Engineer: The target is the bacterial cell filamentation protein Fic.

Target sequence: MRIEDETVWLTQAQMVDLFGRERTVITKHINNIFKEKELVEKSNVHFLHTPISDKPVKFYSLDVIISVGYRVKSQRGTQFRIWANSILKVTY

Starting minibinder: SAERNLERLIEFLREAEDADGMIPIFSMFTIVAILAYRRGRWDERIARYVREAIEVARRRLSPEDYRKALRLARSMARTNGASELEAALSQ

Modelled complex:
């Protein structure tokens, strides 16, 4: 069950599939987001224990997903940025 | 509204030139549907939009790209607790 009921959370693997980029590229962007203090890790990273895994699974907030989209240099990244802007404006 | 955004994303799915355009649009559709679900807005109108988006993807994507797109969408719905959406994505 998700801790933050009113937003979307994705794993790194889901973001790799979403953006169509290598895991190392996605990891680098995520690390830079927090290193540059664009977002605060405590409020944008959650760990959820699952019955299947011995280790908790790390989830990233919608804000991280959007920021990764702004950093991905590809056609998929460009498309994502256009739609993310529209969705953020409408959700207000 | 979420409903208006879902409708517009279906239009863009119909207009996209290739899989590289369609896949991110379908994923954004799924994210908007999850947001609506988690905000308590899941209903038959949204379920109908989901079925429509699936049909567009089925007709226009190769079988392999279709399976990948639906697998990601179901995975996102599942990990976000959107069980009715996940079920709709399995039809």
């Amino acid at each position: 069950m998700r801790i933050e009921d009113e937003t979307v959370w994705l794993t790194q693997a889901q973001m790799v599939d979403l953006f169509g980029r290598e895991r190392t590229v996605i990891t680098k962007h995520i690390n830079n987001i927090f290193k540059e203090k664009e977002l605060v890790e405590k409020s944008n990273v959650h760990f959820l224990h699952t019955p299947i895994s011995d280790k908790p699974v790390k989830f990233y907030s919608l804000d991280v997903i959007i920021s990764v989209g702004y950093r991905v240099k590809s056609q998929r990244g460009t498309q994502f940025r256009i739609w993310a802007n529209s969705i953020l404006k409408v959700t207000y | 509204s979420a409903e208006r955004n879902l409708e517009r994303l279906i239009e863009f799915l119909r207009e996209a030139e290739d899989a590289d355009g369609m896949i991110p649009i379908f994923s954004m559709f799924t994210i908007v549907a999850i947001l609506a679900y988690r905000r308590g807005r899941w209903d038959e109108r949204i379920a109908r939009y989901v079925r429509e988006a699936i049909e567009v993807a089925r007709r226009r994507l190769s079988p392999e790209d279709y399976r990948k797109a639906l697998r990601l969408a179901r995975s996102m719905a599942r990990t976000n607790g959107a069980s009715e959406l996940e079920a709709a994505l399995s039809q």

All structures and changes in binding here are computed, not measured.

The first step is I25N, V32T and L35A. How does it fare?

Analyst: It comes out far behind in the prediction, with no reliable placement on Fic. All three sit in binder helix 2, where I25 lies against target W83, V32 grazes target I87, and L35 meets target T7, V8 and L62. Making these side chains smaller or more polar probably strips away hydrophobic packing. The starting design remains the incumbent.

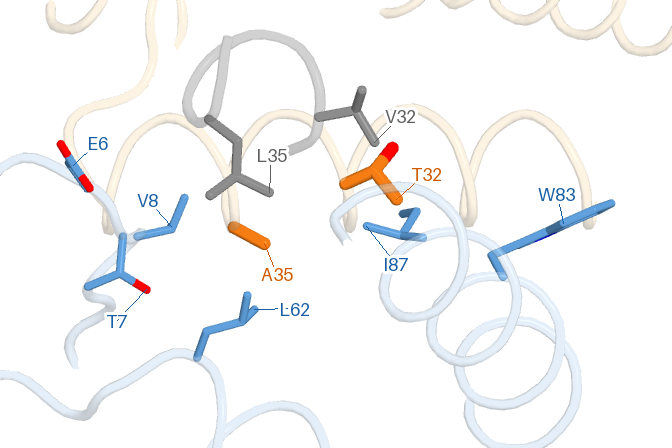
L35A and V32T laid onto the earlier pose, with old side chains gray, new ones orange, and target residues including V8, L62 and I87 blue. Only one of the repeated predictions is pictured each time, with dashes for its possible hydrogen bonds; some don't hold up in repeat predictions, and the text doesn't count them.

Engineer: What about L9W, I34L and M76W?

Analyst: They are predicted to weaken binding severely and are dropped. In the incumbent, L9 rests on target W83, I34 on target V8, and M76 on target L10 and Q14. The variant has no dependable pose. Two bulky tryptophans may crowd the interface, though their effects can't be separated from I34L.

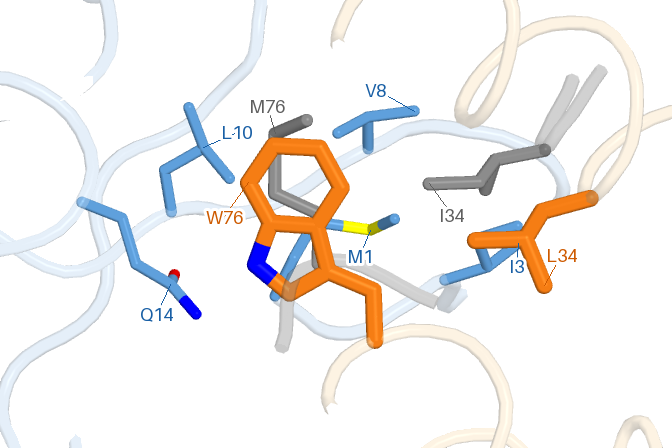
M76W and I34L with target V8, L10 and Q14.

Engineer: And V32I, S75T and N80I?

Analyst: The modelled interface deteriorates sharply, leaving no trustworthy pose, so the incumbent stands. In binder helix 4, S75 hydrogen-bonds to target Q14, and N80 to the backbone of target W9. Isoleucine lacks asparagine's amide, a plausible cost, while the extra bulk at binder positions 32 and 75 could also interfere.

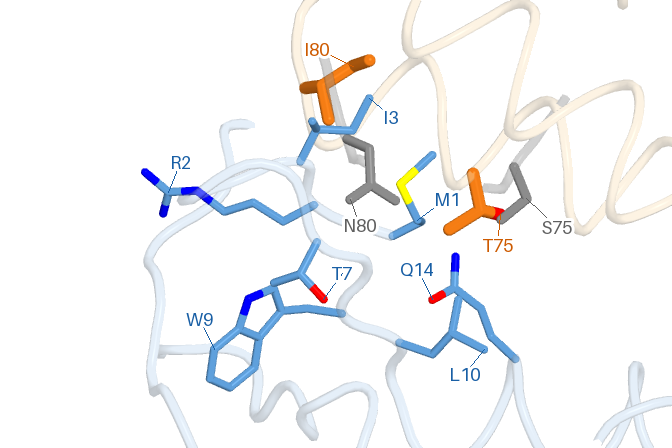
N80I and S75T with target W9, L10 and Q14.

Engineer: What do N5H, L9A and D20E do?

Analyst: This variant is expected to be a weaker binder and is set aside. It sits differently on Fic. In binder helix 1, H5 leans on target V90, which N5 only brushed, but A9 loses the leucine's contact with target W83. Binder E20 only skims target Q75, where D20 sat closely. The lost packing may outweigh the gain.

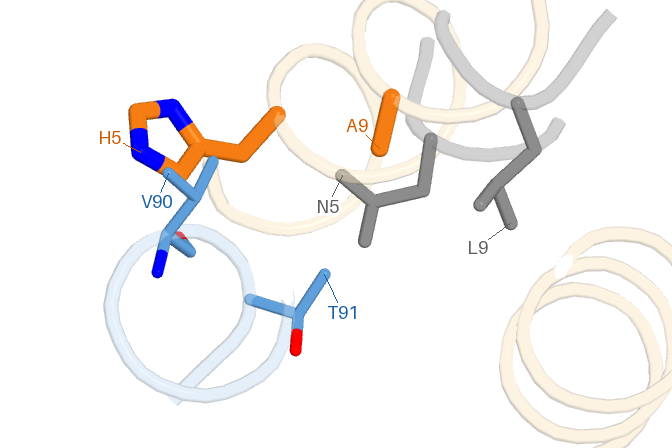
N5H and L9A with target V90 and T91, the old binder laid onto the new pose.

Engineer: How about I23D, R39Q and N80Y?

Analyst: They fall far behind in the prediction and aren't kept. No credible complex emerges, so only the old contacts offer clues. Binder I23 lay against target R76, and R39 was marginal. Tyrosine at binder position 80 may be too large to preserve the hydrogen bond to target W9's backbone.

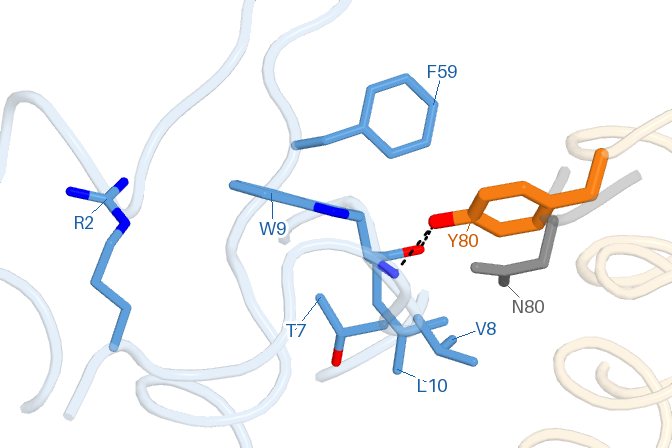
N80Y with target V8, W9, L10 and F59.

Engineer: What happens with F12R, P24F and M28Q?

Analyst: The modelled interface improves, and this becomes the incumbent. In binder helix 2, P24 touched target R76 and Q79, whereas F24 reaches target L18, F19, Q79 and F80. An aromatic ring suits that largely hydrophobic patch. Binder Q28 keeps the methionine's contact with target W83, and position 12 shifts from target W83 to I82. Elsewhere, binder I31 gains target L18 and W83, and R39 hydrogen-bonds to target V90's backbone. Broader packing is a likely reason, but no single mutation can take the credit.

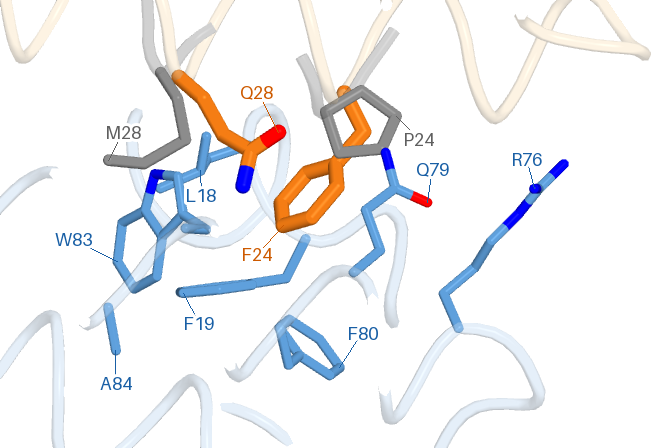
P24F and M28Q with target L18, F19, F80 and W83.

Engineer: From that design, what do E11A, R12F and Q28P give?

Analyst: Predicted binding is about level, so the incumbent stays. Binder position 11 has no lasting contact either way, F12 gives up target I82, and P28 still meets target W83. Binder R38 gains a salt bridge to target E6, while M76 loses target Q14. These shifts may cancel out.

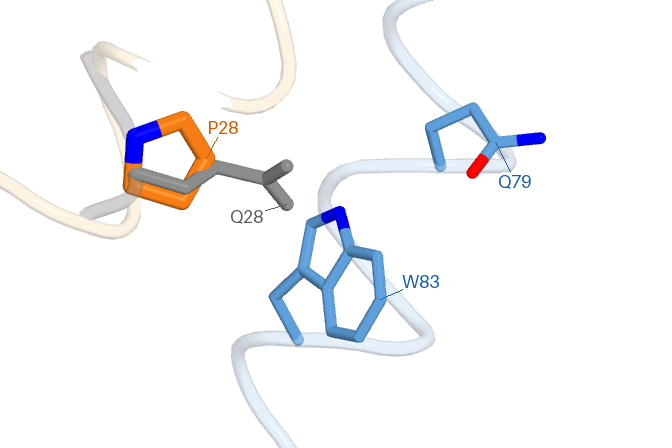
Q28P with target Q79 and W83.

Engineer: And R8T, I31L and M76L?

Analyst: They are predicted to weaken binding and are discarded. T8 removes a positive charge near target K89, which ought to help. Binder L31 still meets target L18 and W83, and L76 still meets target L10 and Q14. Binder L72 does lose target Q14, but the contacts don't clearly explain the decline.

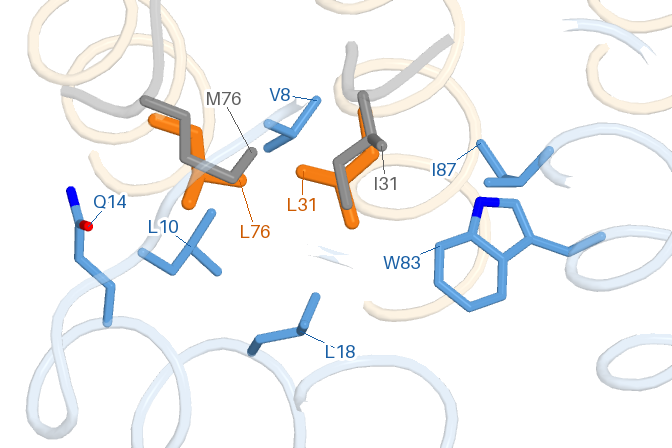
I31L and M76L with target L10, Q14, L18 and W83.

Engineer: Where do I31M, L72M and T79K land?

Analyst: Far behind the incumbent in the prediction, without a convincing pose. Binder I31 bridged target L18 and W83, and L72 covered target Q14, D17 and L18. Binder T79 hydrogen-bonded to target Q14 while touching F59. A long, charged lysine may fit poorly there, and flexible methionines may not reproduce the packing of branched side chains.

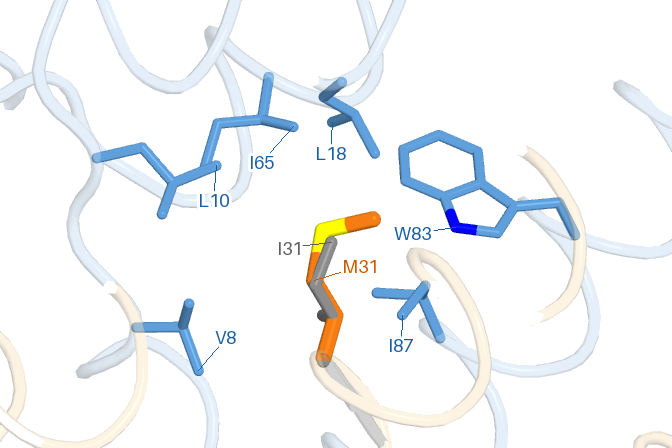
I31M laid onto the earlier pose, with target V8, L18 and W83.

Engineer: What of R12V, I34V and R39M?

Analyst: The modelled interface is about as good as before, and the incumbent is retained. Binder V12 only grazes target I82, while the smaller V34 still reaches target V8. M39 loses the arginine's hydrogen bond to target V90's backbone. That suggests neither binder arginine is essential.

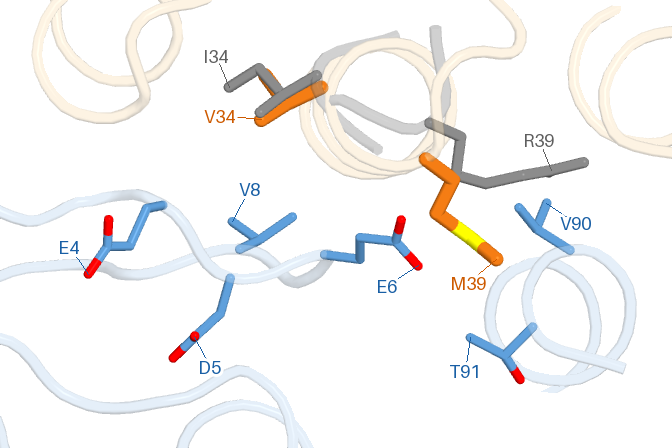
R39M and I34V with target E6, V8, V90 and T91.

Engineer: The next step is R12L, G21K and N80V. What does it give?

Analyst: A much weaker binder is expected, with no settled placement, so nothing carries forward. Binder position 12 has tolerated other hydrophobic residues. G21 lies near target R76, where lysine could be repelled, and valine's side chain cannot replace N80's hydrogen bond to target W9. Either could contribute.

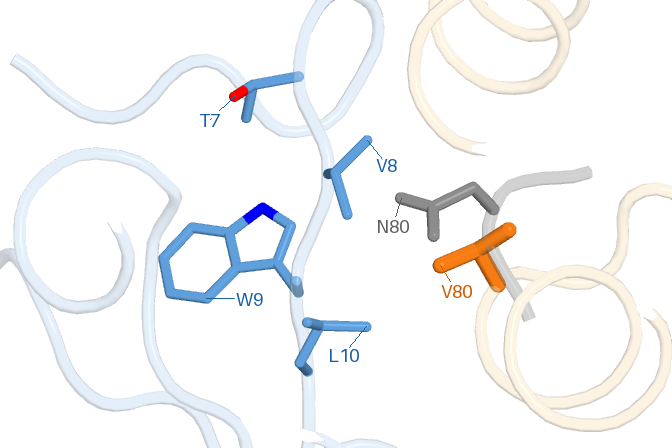
N80V with target T7, V8, W9 and L10.

Engineer: How do A2L, N5Q and S27Q fare?

Analyst: They are predicted to strengthen binding, and all three enter the incumbent. In binder helix 1, L2 settles against target V90, which alanine scarcely reached. Q5 keeps the asparagine's contacts, including a hydrogen bond to target S86's backbone, and adds a bond to its side chain. In helix 2, Q27 rests on target L18, which serine only brushed. The longer side chains seem to close gaps, although binder I31 loses target L18 and M76 loses target Q14.

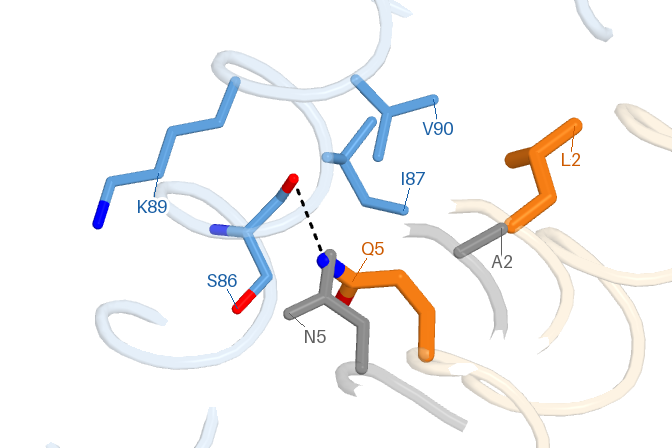
N5Q and A2L with target S86, I87 and V90.

Engineer: On that background, what about R8S, L72N and N80V?

Analyst: The modelled interface deteriorates greatly, and the mutations are dropped. The variant can't be placed with any certainty. Binder R8 had no stable partner, but L72N puts a polar group where leucine lay against target L18. N80V again removes the amide that bonds to target W9's backbone. Both are plausible causes.

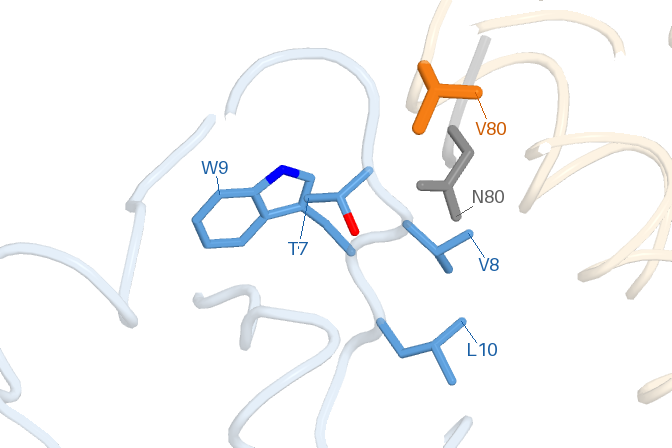
N80V beside target T7, V8, W9 and L10.

Engineer: And I25R, R39K and G40D?

Analyst: They come out behind in the prediction, leaving the incumbent in place. Binder R25 hardly reaches target Q79, where isoleucine sat closely. K39 trades a hydrogen bond to target E6's backbone for a salt bridge with that residue, and D40, in a binder loop, finds no steady partner. Binder D18 also loses its salt bridge to target R76. The new contacts apparently don't repay these losses.

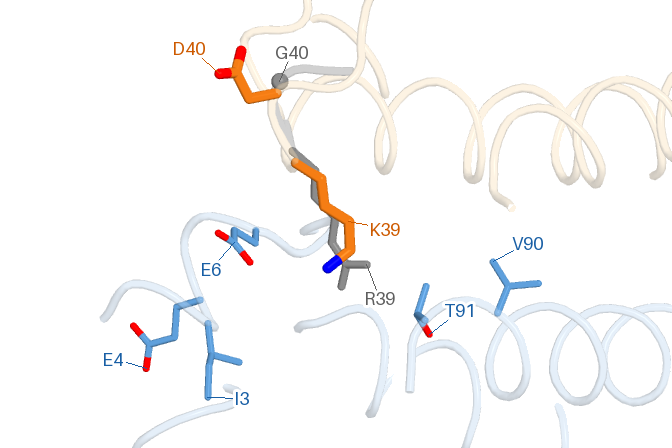
R39K and G40D with target I3, E4 and E6.

Engineer: What follows from Q28M, R38M and G40Y?

Analyst: Weaker binding is predicted, so they aren't adopted. Binder M28 stays against target W83 but loses the backbone hydrogen bond to it. M38 touches target E6 without the arginine's salt bridge or its bond to target T7's backbone, and Y40 makes no lasting contact. Binder L2, D18 and V32 also lose target V90, R76 and I87, respectively, so the cost may be widely spread.

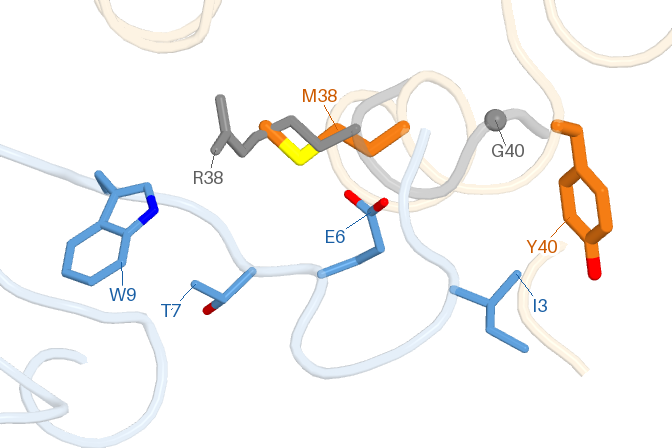
R38M and G40Y with target I3, E6 and T7.

Engineer: How about S1Q, Q5R and R78M?

Analyst: The variant is expected to bind more weakly than the incumbent, which stays. Binder position 1 remains marginal, and M78 gains packing against target I52. R5 still hydrogen-bonds to target S86's side chain but no longer to its backbone, and binder D18 loses its salt bridge to target R76. Those lost polar contacts may account for the result.

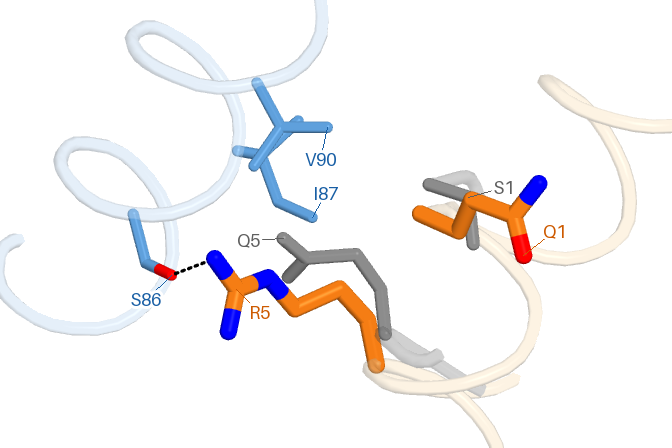
Q5R and S1Q with target S86, I87 and V90.

Engineer: What do F24D, I25V and R38Q do?

Analyst: They roughly tie with the incumbent in the prediction and aren't kept. Binder D24 gives up the hydrophobic patch but forms salt bridges with target K73 and R76, as D18 loses its own to R76. V25 lets go of target Q79, Q38 merely lies against target E6, and binder L35 gains target I87. The new charge pairing may offset the losses.

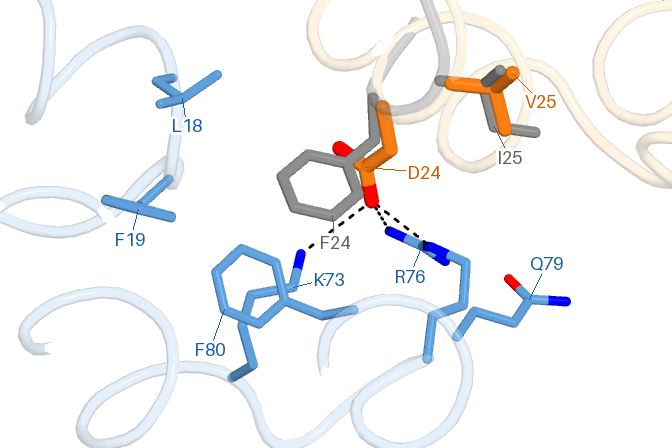
F24D and I25V with target F19, K73, R76 and F80.

Engineer: Which design is best overall?

Analyst: The incumbent from step 12, carrying A2L, N5Q, F12R, P24F, S27Q and M28Q. It comes out far ahead of the start in the prediction, with a confidently modelled interface.

Final sequence: SLERQLERLIERLREAEDADGMIFIFQQFTIVAILAYRRGRWDERIARYVREAIEVARRRLSPEDYRKALRLARSMARTNGASELEAALSQ

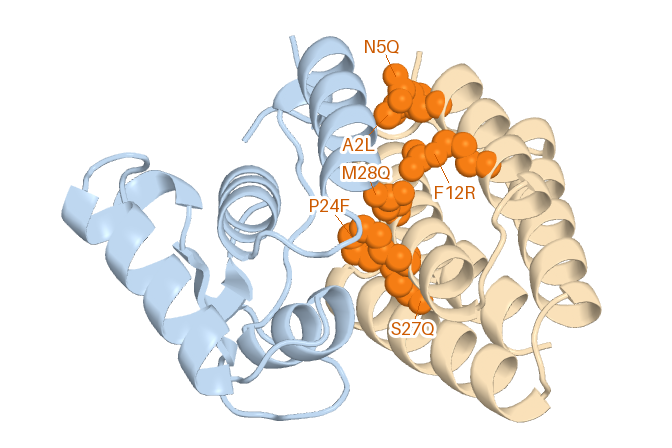
The whole final complex, with the target pale blue, the binder pale orange, and side chains that differ from the start as orange spheres.

Engineer: So what does this target want from a binder?

Analyst: The predictions favor a hydrophobic face on helix 2 flanked by well-fitted polar groups, though mutations came in threes, so individual roles are inferred. Binder I31, V32, I34 and L35 together cover target V8, W83 and I87, with L9 and Q28 also on W83 and I25 on Q79. In helix 1, leucine at 2 and glutamine at 5 suit target V90 and S86, while binder Q27 reaches target L18. Binder position 24 appears to accept either phenylalanine for target L18, F19 and F80, or aspartate for target K73 and R76.

In helix 4, the predictions favor hydrophobic L72 and M76 against target L18 and L10, small hydroxyl residues at 75 and 79 for target Q14, and asparagine at 80 for target W9's backbone. Every variant replacing binder N80 or L72 falls far behind. The predictions also argue against tryptophan at binder positions 9 and 76, or making helix 2's hydrophobic face smaller and more polar. Binder positions 12, 38 and 39 look more forgiving, since each can lose its arginine in at least one combination with little change in predicted binding.